Student: The target is a flavodoxin from Bacillota, a small electron-transfer protein. Where does this 65-residue minibinder sit on it?

Target: MSKNSLIVYYSHSGNTRKLAKLIAEETGGTLCELVPEKFYPDDYNTVVEQAKKEIQAGFKPELKTKVKDISAYDTVFIGTPNWWSTIAPPVATFLESYDLSEKNVVPFCTHGGGGSGHIEAIVKKSCPDSAVLSVLSVYDDTARDSLVESWLKKTGVK

Starting binder: QDLTKNFDPKSKREAIAEARRLLIENGMSSEEAEERLREYLSRFDDPSIEHIKQILQEVYDEWQQ

Folding the sequences together gives this model.
């Protein structure tokens, strides 16, 4: 069954990208990596502090990534690392830039031990006219096909 | 005090468990150690073992203040 799913995500470490790829395998959805115009630094301590400042300022970086026709998708997965208990700024740019009204919005995140933070609540606030489903939260790189499949069934996407 | 001496976990998950144990062993309550580590680990999604080692020491040093 084609559910015309778009899988939008940002990944710095690769953990979120791995999870996005598993979701694409289970759904047949189209992968869409958010690529900021200005890349984040590789150095952990540097990027942690930059992320803090950007999030505190509400900064929304410009993206190289463009989605041509968001109306083609009835389900949009939103993938983010947990940065300071919230979505990464490139994801905030996406959520501001596209109208997700009347769609299922399905958040997922990866984290280093802090869990999902406020990510589900923030996505709900950003998408008030969408059906925002329960977040999948995965520690580090531990995502597996069975975890994704179970979550998709629980949320009703599959 | 340097809590990171002989800090040699084999994985990130073991590093977090060891950090929690060392904080408790050095006087923090279990609840406070868990809360403070979770707060620091919520800053980013991919700390390495070395970053977790640094977090352990930062949590302890701040608690001593």

Tutor: Mostly on the target's loops, around Ser13, Asn82 to Ser85, Gly112 to Gly114 and Asp140, with neighbours including Tyr44, Val48, Thr110 and Tyr139. All structures and effects on binding here are computed, not measured.

Student: Would Lys12→Arg be preferred over the starting design?

Tutor: No, the starting design is predicted to bind far better. Lys12, in the binder's first helix, forms a salt bridge with the target's Asp140. Arginine keeps the charge, yet the mutant has no reliable placement, so the cause is unclear.

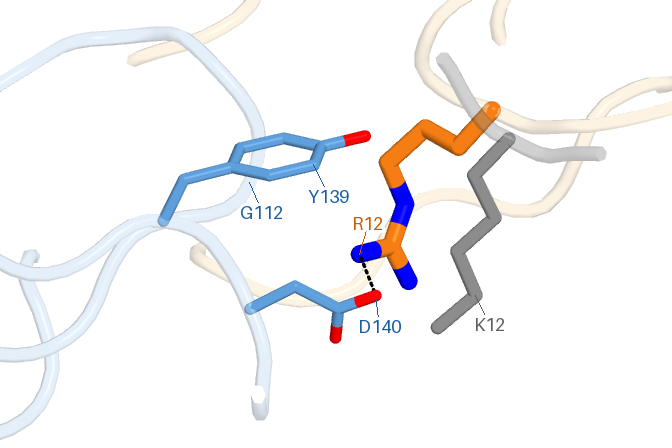
Lys12→Arg near the target's Tyr139 and Asp140, with the old side chain gray, the new one orange and target residues blue. Each close-up shows one of several predicted models, with close polar atoms joined by dashes; the text counts only contacts that most of the models share.

Student: What is your verdict on Ser42→Asn/Arg43→Lys?

Tutor: Unfavourable; predicted binding falls sharply. Both residues end the second helix and keep their backbone hydrogen bonds to the target's Trp84. Asn42 even adds bonds to the target's Asn82 and Ser85. The contacts don't explain the drop, and neither change can be singled out.

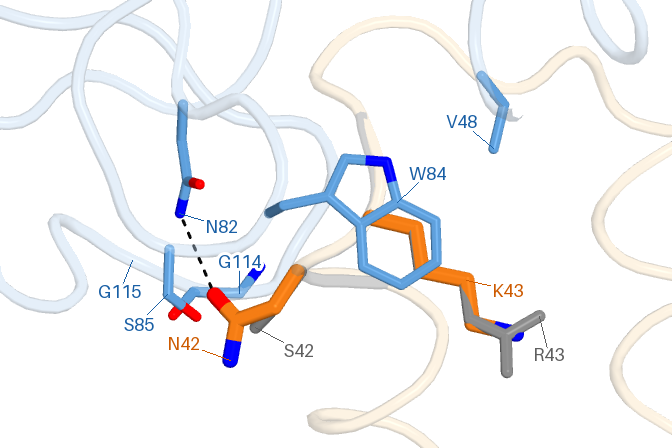
Ser42→Asn/Arg43→Lys beside the target's Asn82, Trp84 and Ser85.

Student: Is Leu41→Asp a gain, a loss or neutral?

Tutor: A large predicted loss. Leu41, in the second helix, rests against the target's Gly113, and with aspartate the binder finds no dependable position. A glycine-rich surface probably suits a nonpolar cover better than a charge.

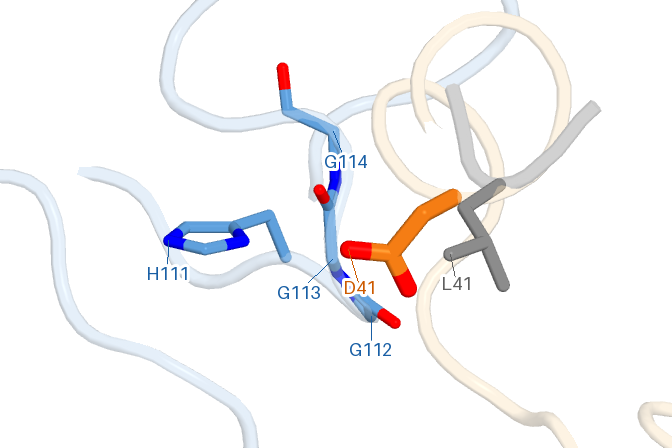
Leu41→Asp overlaid on the earlier pose, by the target's Gly112 to Gly114.

Student: Does Pro9→Phe/His51→Gln weaken binding?

Tutor: Yes, it is predicted to. Loop position 9 makes no lasting target contact with either residue, while Gln51, in the third helix, lies against the target's Tyr44 as histidine does. Nothing there identifies the cause.

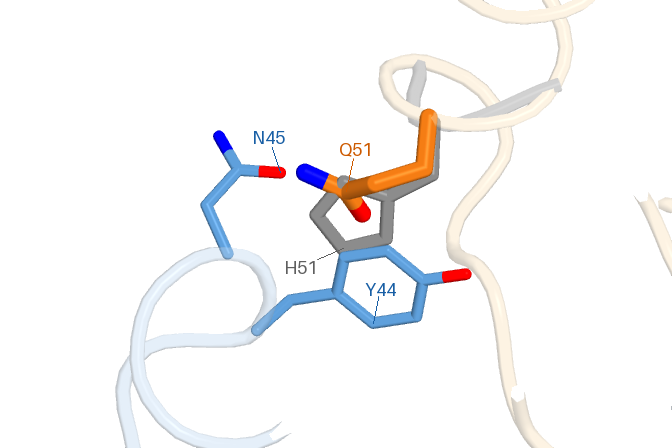
His51→Gln near the target's Tyr44 and Asn45.

Student: Would Asp46→Asn/His51→Asn lose grip on the target?

Tutor: No, its modelled grip tightens. In the loop after the second helix, Asp46 touches the target's Ser13 but lies near the target's Asp140, another negative charge. Asparagine keeps the contact without that charge, and Asn51 still meets the target's Tyr44. Relieved repulsion is plausible, though either change could be responsible. Both carry forward in the best design so far.

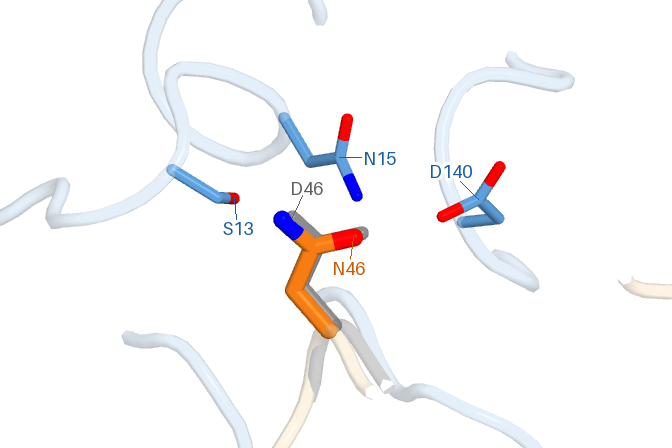
Asp46→Asn near the target's Ser13, Asn15 and Asp140.

Student: Is Arg43→Trp a better, worse or equivalent binder?

Tutor: Much worse, by prediction. Arg43 lies against the target's Trp84 and hydrogen-bonds to it through the backbone. With tryptophan, no trustworthy complex emerges; perhaps a rigid ring cannot follow the path of a long, flexible side chain.

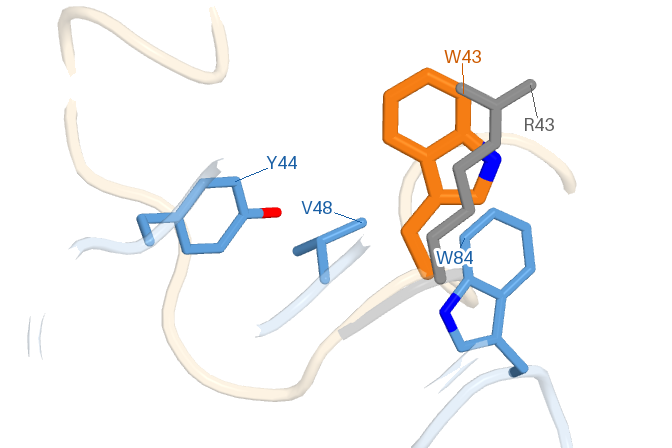
Arg43→Trp among the target's Tyr44, Val48 and Trp84.

Student: Would Leu41→His be preferred over the best design so far?

Tutor: No, keeping leucine is predicted to bind far better. Histidine only grazes the target's Gly112 to Gly114. Despite some new packing elsewhere, the binder's Arg38 leaves Gly114, and its Ser42 loses hydrogen bonds to the target's Trp84 and Gly114. Leucine may help seat this whole helix end.

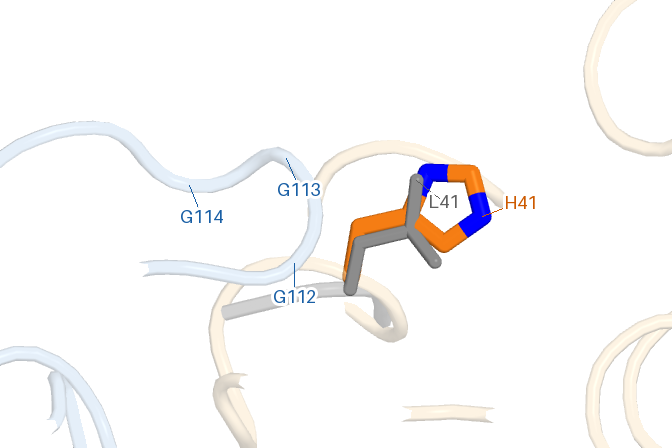
Leu41→His beside the target's Gly112, Gly113 and Gly114.

Student: How would you judge Ser42→Arg?

Tutor: Very unfavourable; computed binding goes down. Backbone bonds to the target's Trp84 and Ser85 survive, but serine's hydrogen bond to the target's Gly114 backbone gives way to simple packing. The binder's Asp45 also loses a backbone bond to the target's Gly112. The spot seems to suit a small side chain.

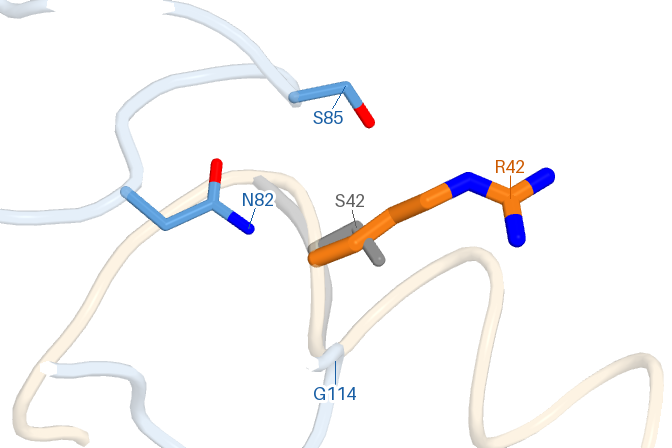
Ser42→Arg near the target's Asn82, Ser85 and Gly114.

Student: Would you label Arg43→Gln a gain, a loss or neutral?

Tutor: A loss, and a large one in the prediction. Glutamine keeps both the packing and the backbone bonds with the target's Trp84. Arginine's length or charge may matter, but the contacts don't show how.

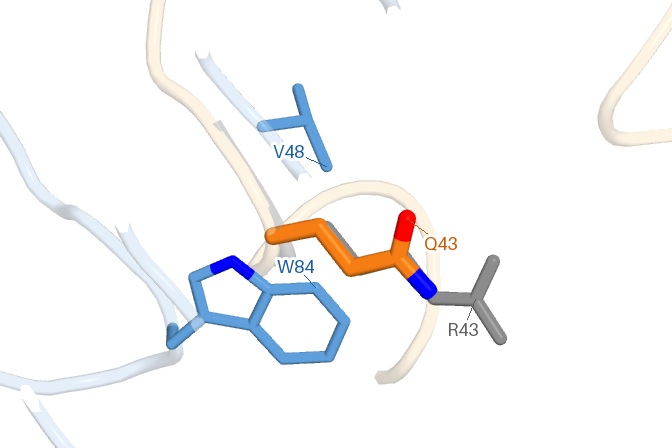
Arg43→Gln beside the target's Val48 and Trp84.

Student: Does Ser42→Tyr weaken binding?

Tutor: Yes, severely, as modelled. Serine fits close to the target's Trp84, Ser85 and Gly114, whereas the tyrosine mutant has no convincing docked arrangement. Crowding would be consistent with the asparagine and arginine results here.

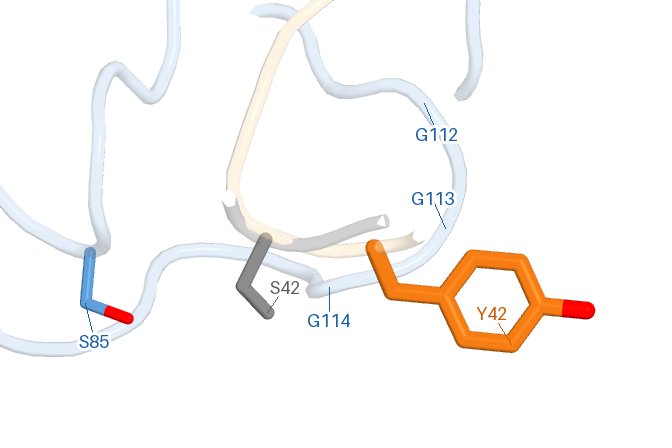
Ser42→Tyr by the target's Ser85 and Gly112 to Gly114.

Student: Would Phe44→Gly loosen the binder's hold?

Tutor: No, the hold is predicted to tighten. The binder's Phe44, in the loop, packs against the target's His12, Tyr44, Val47, Val48 and Trp83. Glycine merely brushes that area, and the binder's Asp45 loses a backbone bond to the target's Asn82. Lost contacts don't explain a gain, but glycine may let the loop turn with less strain. Gly44 joins the best design so far.

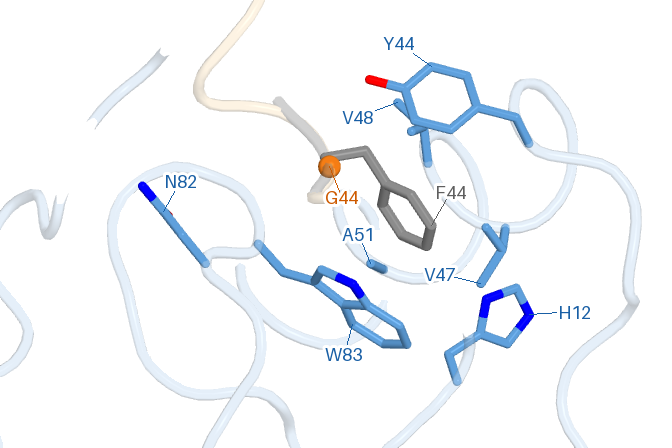
Phe44→Gly among the target's His12, Tyr44, Val47, Val48 and Trp83.

Student: How does Ile16→Asn compare: better, worse or equivalent?

Tutor: It is expected to bind far worse. Ile16, in the first helix, packs against the target's Tyr139. Asparagine hydrogen-bonds to it instead, but the binder shifts and its Arg43 loses a backbone bond to the target's Trp84. That ring apparently favours a nonpolar partner.

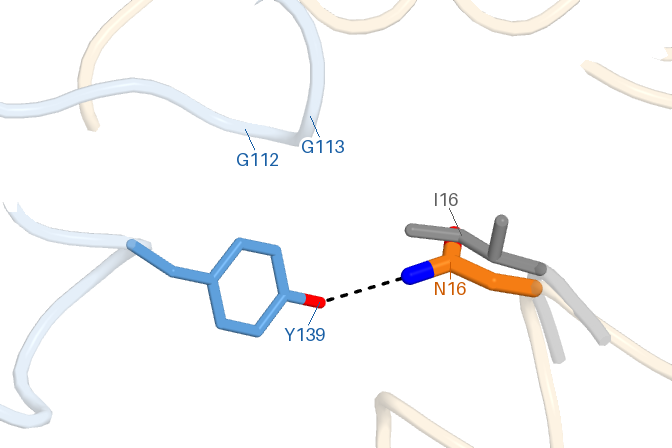
Ile16→Asn near the target's Gly113 and Tyr139.

Student: Would you choose Lys12→Arg/Gln54→Arg over the best design so far?

Tutor: No, the mutant's predicted binding is weaker. Here Arg12 does keep the salt bridge to the target's Asp140. In the third helix, Gln54 hydrogen-bonds to the target's Asn45, which Arg54 hardly reaches. That may contribute, but Lys12→Arg alone fares badly in the starting design, so either change could hurt.

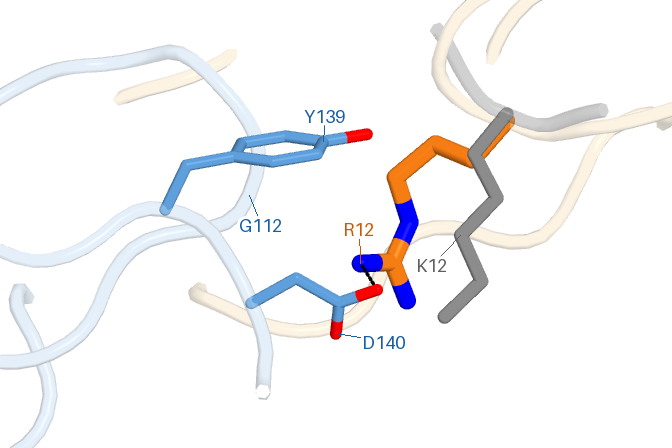
Lys12→Arg beside the target's Gly112, Tyr139 and Asp140.

Student: What is the verdict on Lys12→Asn?

Tutor: Unfavourable, with a steep predicted fall in binding. The shorter, neutral side chain gives up the target's Asp140 and hydrogen-bonds to its Gly113 backbone. The binder's Asp45 and Pro47 also lose packing on the target's His111 and Gly112, respectively. The new bond seems a poor substitute for the salt bridge.

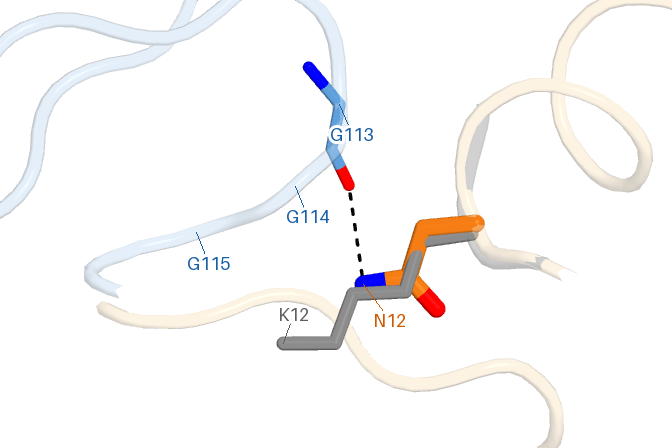
Lys12→Asn by the target's Gly113 to Gly115, with the old binder overlaid on the new pose.

Student: Gain, loss or neutral for Arg43→Phe/Gln54→Asn?

Tutor: A heavy predicted loss. Phe43 keeps arginine's current packing on the target's Val48 and Trp84 and adds its Tyr44, but drops the backbone bond to Trp84. Asn54 loses the bond to the target's Asn45. Hydrogen bonds appear elsewhere, while the binder's Arg13, Pro47 and Asn51 lose their tyrosine contacts. The two changes cannot be disentangled.

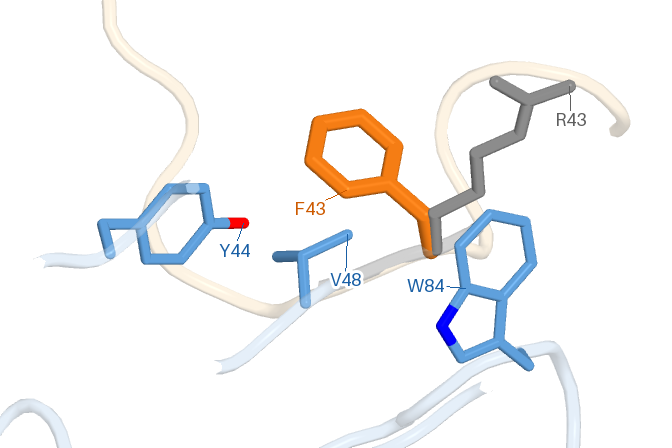
Arg43→Phe among the target's Tyr44, Val48 and Trp84.

Student: Does Asp45→Val weaken binding?

Tutor: Yes, greatly, according to the prediction. The binder's Asp45 hydrogen-bonds to the target's Ser13 and Thr110 and nestles against its Pro81 and His111. Valine's side chain cannot make such bonds, which may be why the mutant has no credible bound position.

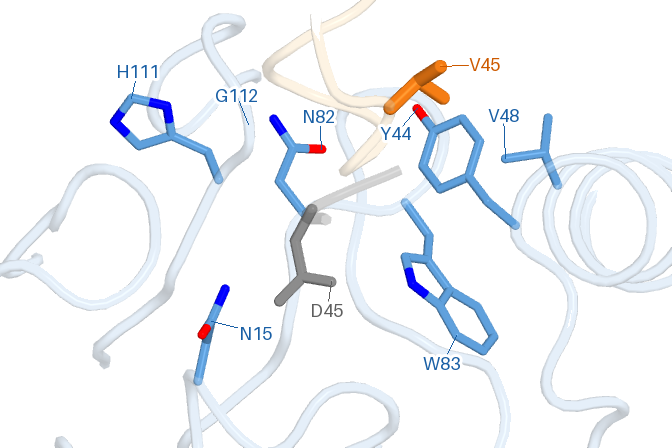
Asp45→Val overlaid on the earlier pose, near the target's Asn15, Asn82, His111 and Gly112.

Student: Would Pro47→Tyr lose grip?

Tutor: Yes, its computed grip loosens. Both residues at this loop position touch the target's Tyr44 and Gly112, and the mutant even gains backbone hydrogen bonds nearby. The contacts leave the loss unexplained; proline's rigidity may help shape the loop.

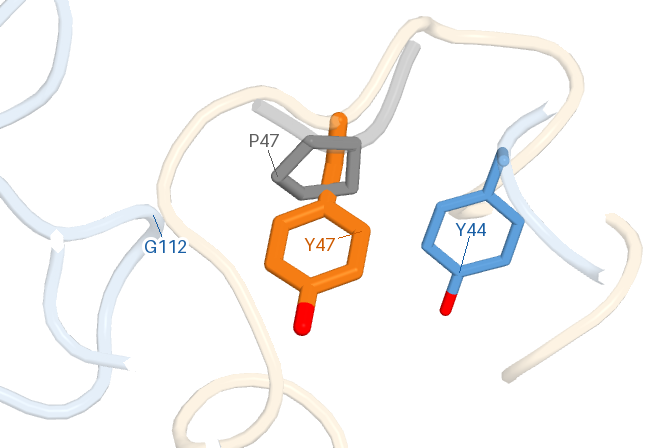
Pro47→Tyr beside the target's Tyr44 and Gly112.

Student: Is Leu41→Gln/Asp45→Asn better, worse or equivalent?

Tutor: A far worse binder, as modelled. Gln41 stays against the target's Gly113 and bonds to its Gly112 backbone. The binder's Asn45 retains bonds to the target's Ser13 and Thr110 and adds backbone bonds, but leaves its His111. The binder's Arg38 and Pro47 lose their glycine contacts. Losing either leucine's nonpolar surface or aspartate's charge could be responsible.

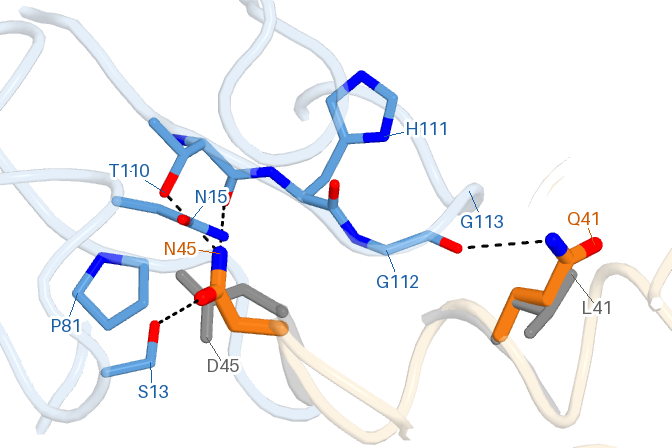
Leu41→Gln/Asp45→Asn near the target's Ser13, Thr110, His111, Gly112 and Gly113.

Student: Which design comes out best overall?

Tutor: The one carrying Phe44→Gly/Asp46→Asn/His51→Asn. It is predicted to bind far better than the starting design, with a confidently modelled interface.

Its sequence: QDLTKNFDPKSKREAIAEARRLLIENGMSSEEAEERLREYLSRGDNPSIENIKQILQEVYDEWQQ

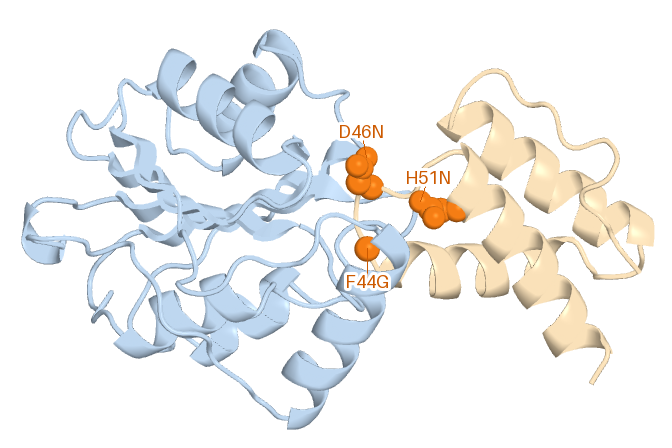
The whole final complex, with the target pale blue, the binder pale orange and side chains that differ from the start as orange spheres.

Student: So what does this target want from a binder?

Tutor: The predictions favour Lys12 paired with the target's Asp140, and nonpolar Ile16 and Leu41 against its Tyr139 and Gly113. At the end of the binder's second helix, they favour small Ser42 and long, flexible Arg43, whose backbones bond to the target's Trp84.

In the following loop, they favour glycine at 44, Asp45 bonded to the target's Ser13 and Thr110, and proline at 47. Neutral Asn46 near the target's Asp140 and Asn51 on its Tyr44 are supported only as a pair. Gln54, bonded to the target's Asn45, looks worth keeping, though it is never changed alone.

They argue against polar replacements at 16 and 41, bulk at 42, rings at 43 and a nonpolar residue at 45. Similar chemistry is no guarantee either, as Lys12→Arg shows, and extra hydrogen bonds repeatedly come with weaker predicted binding.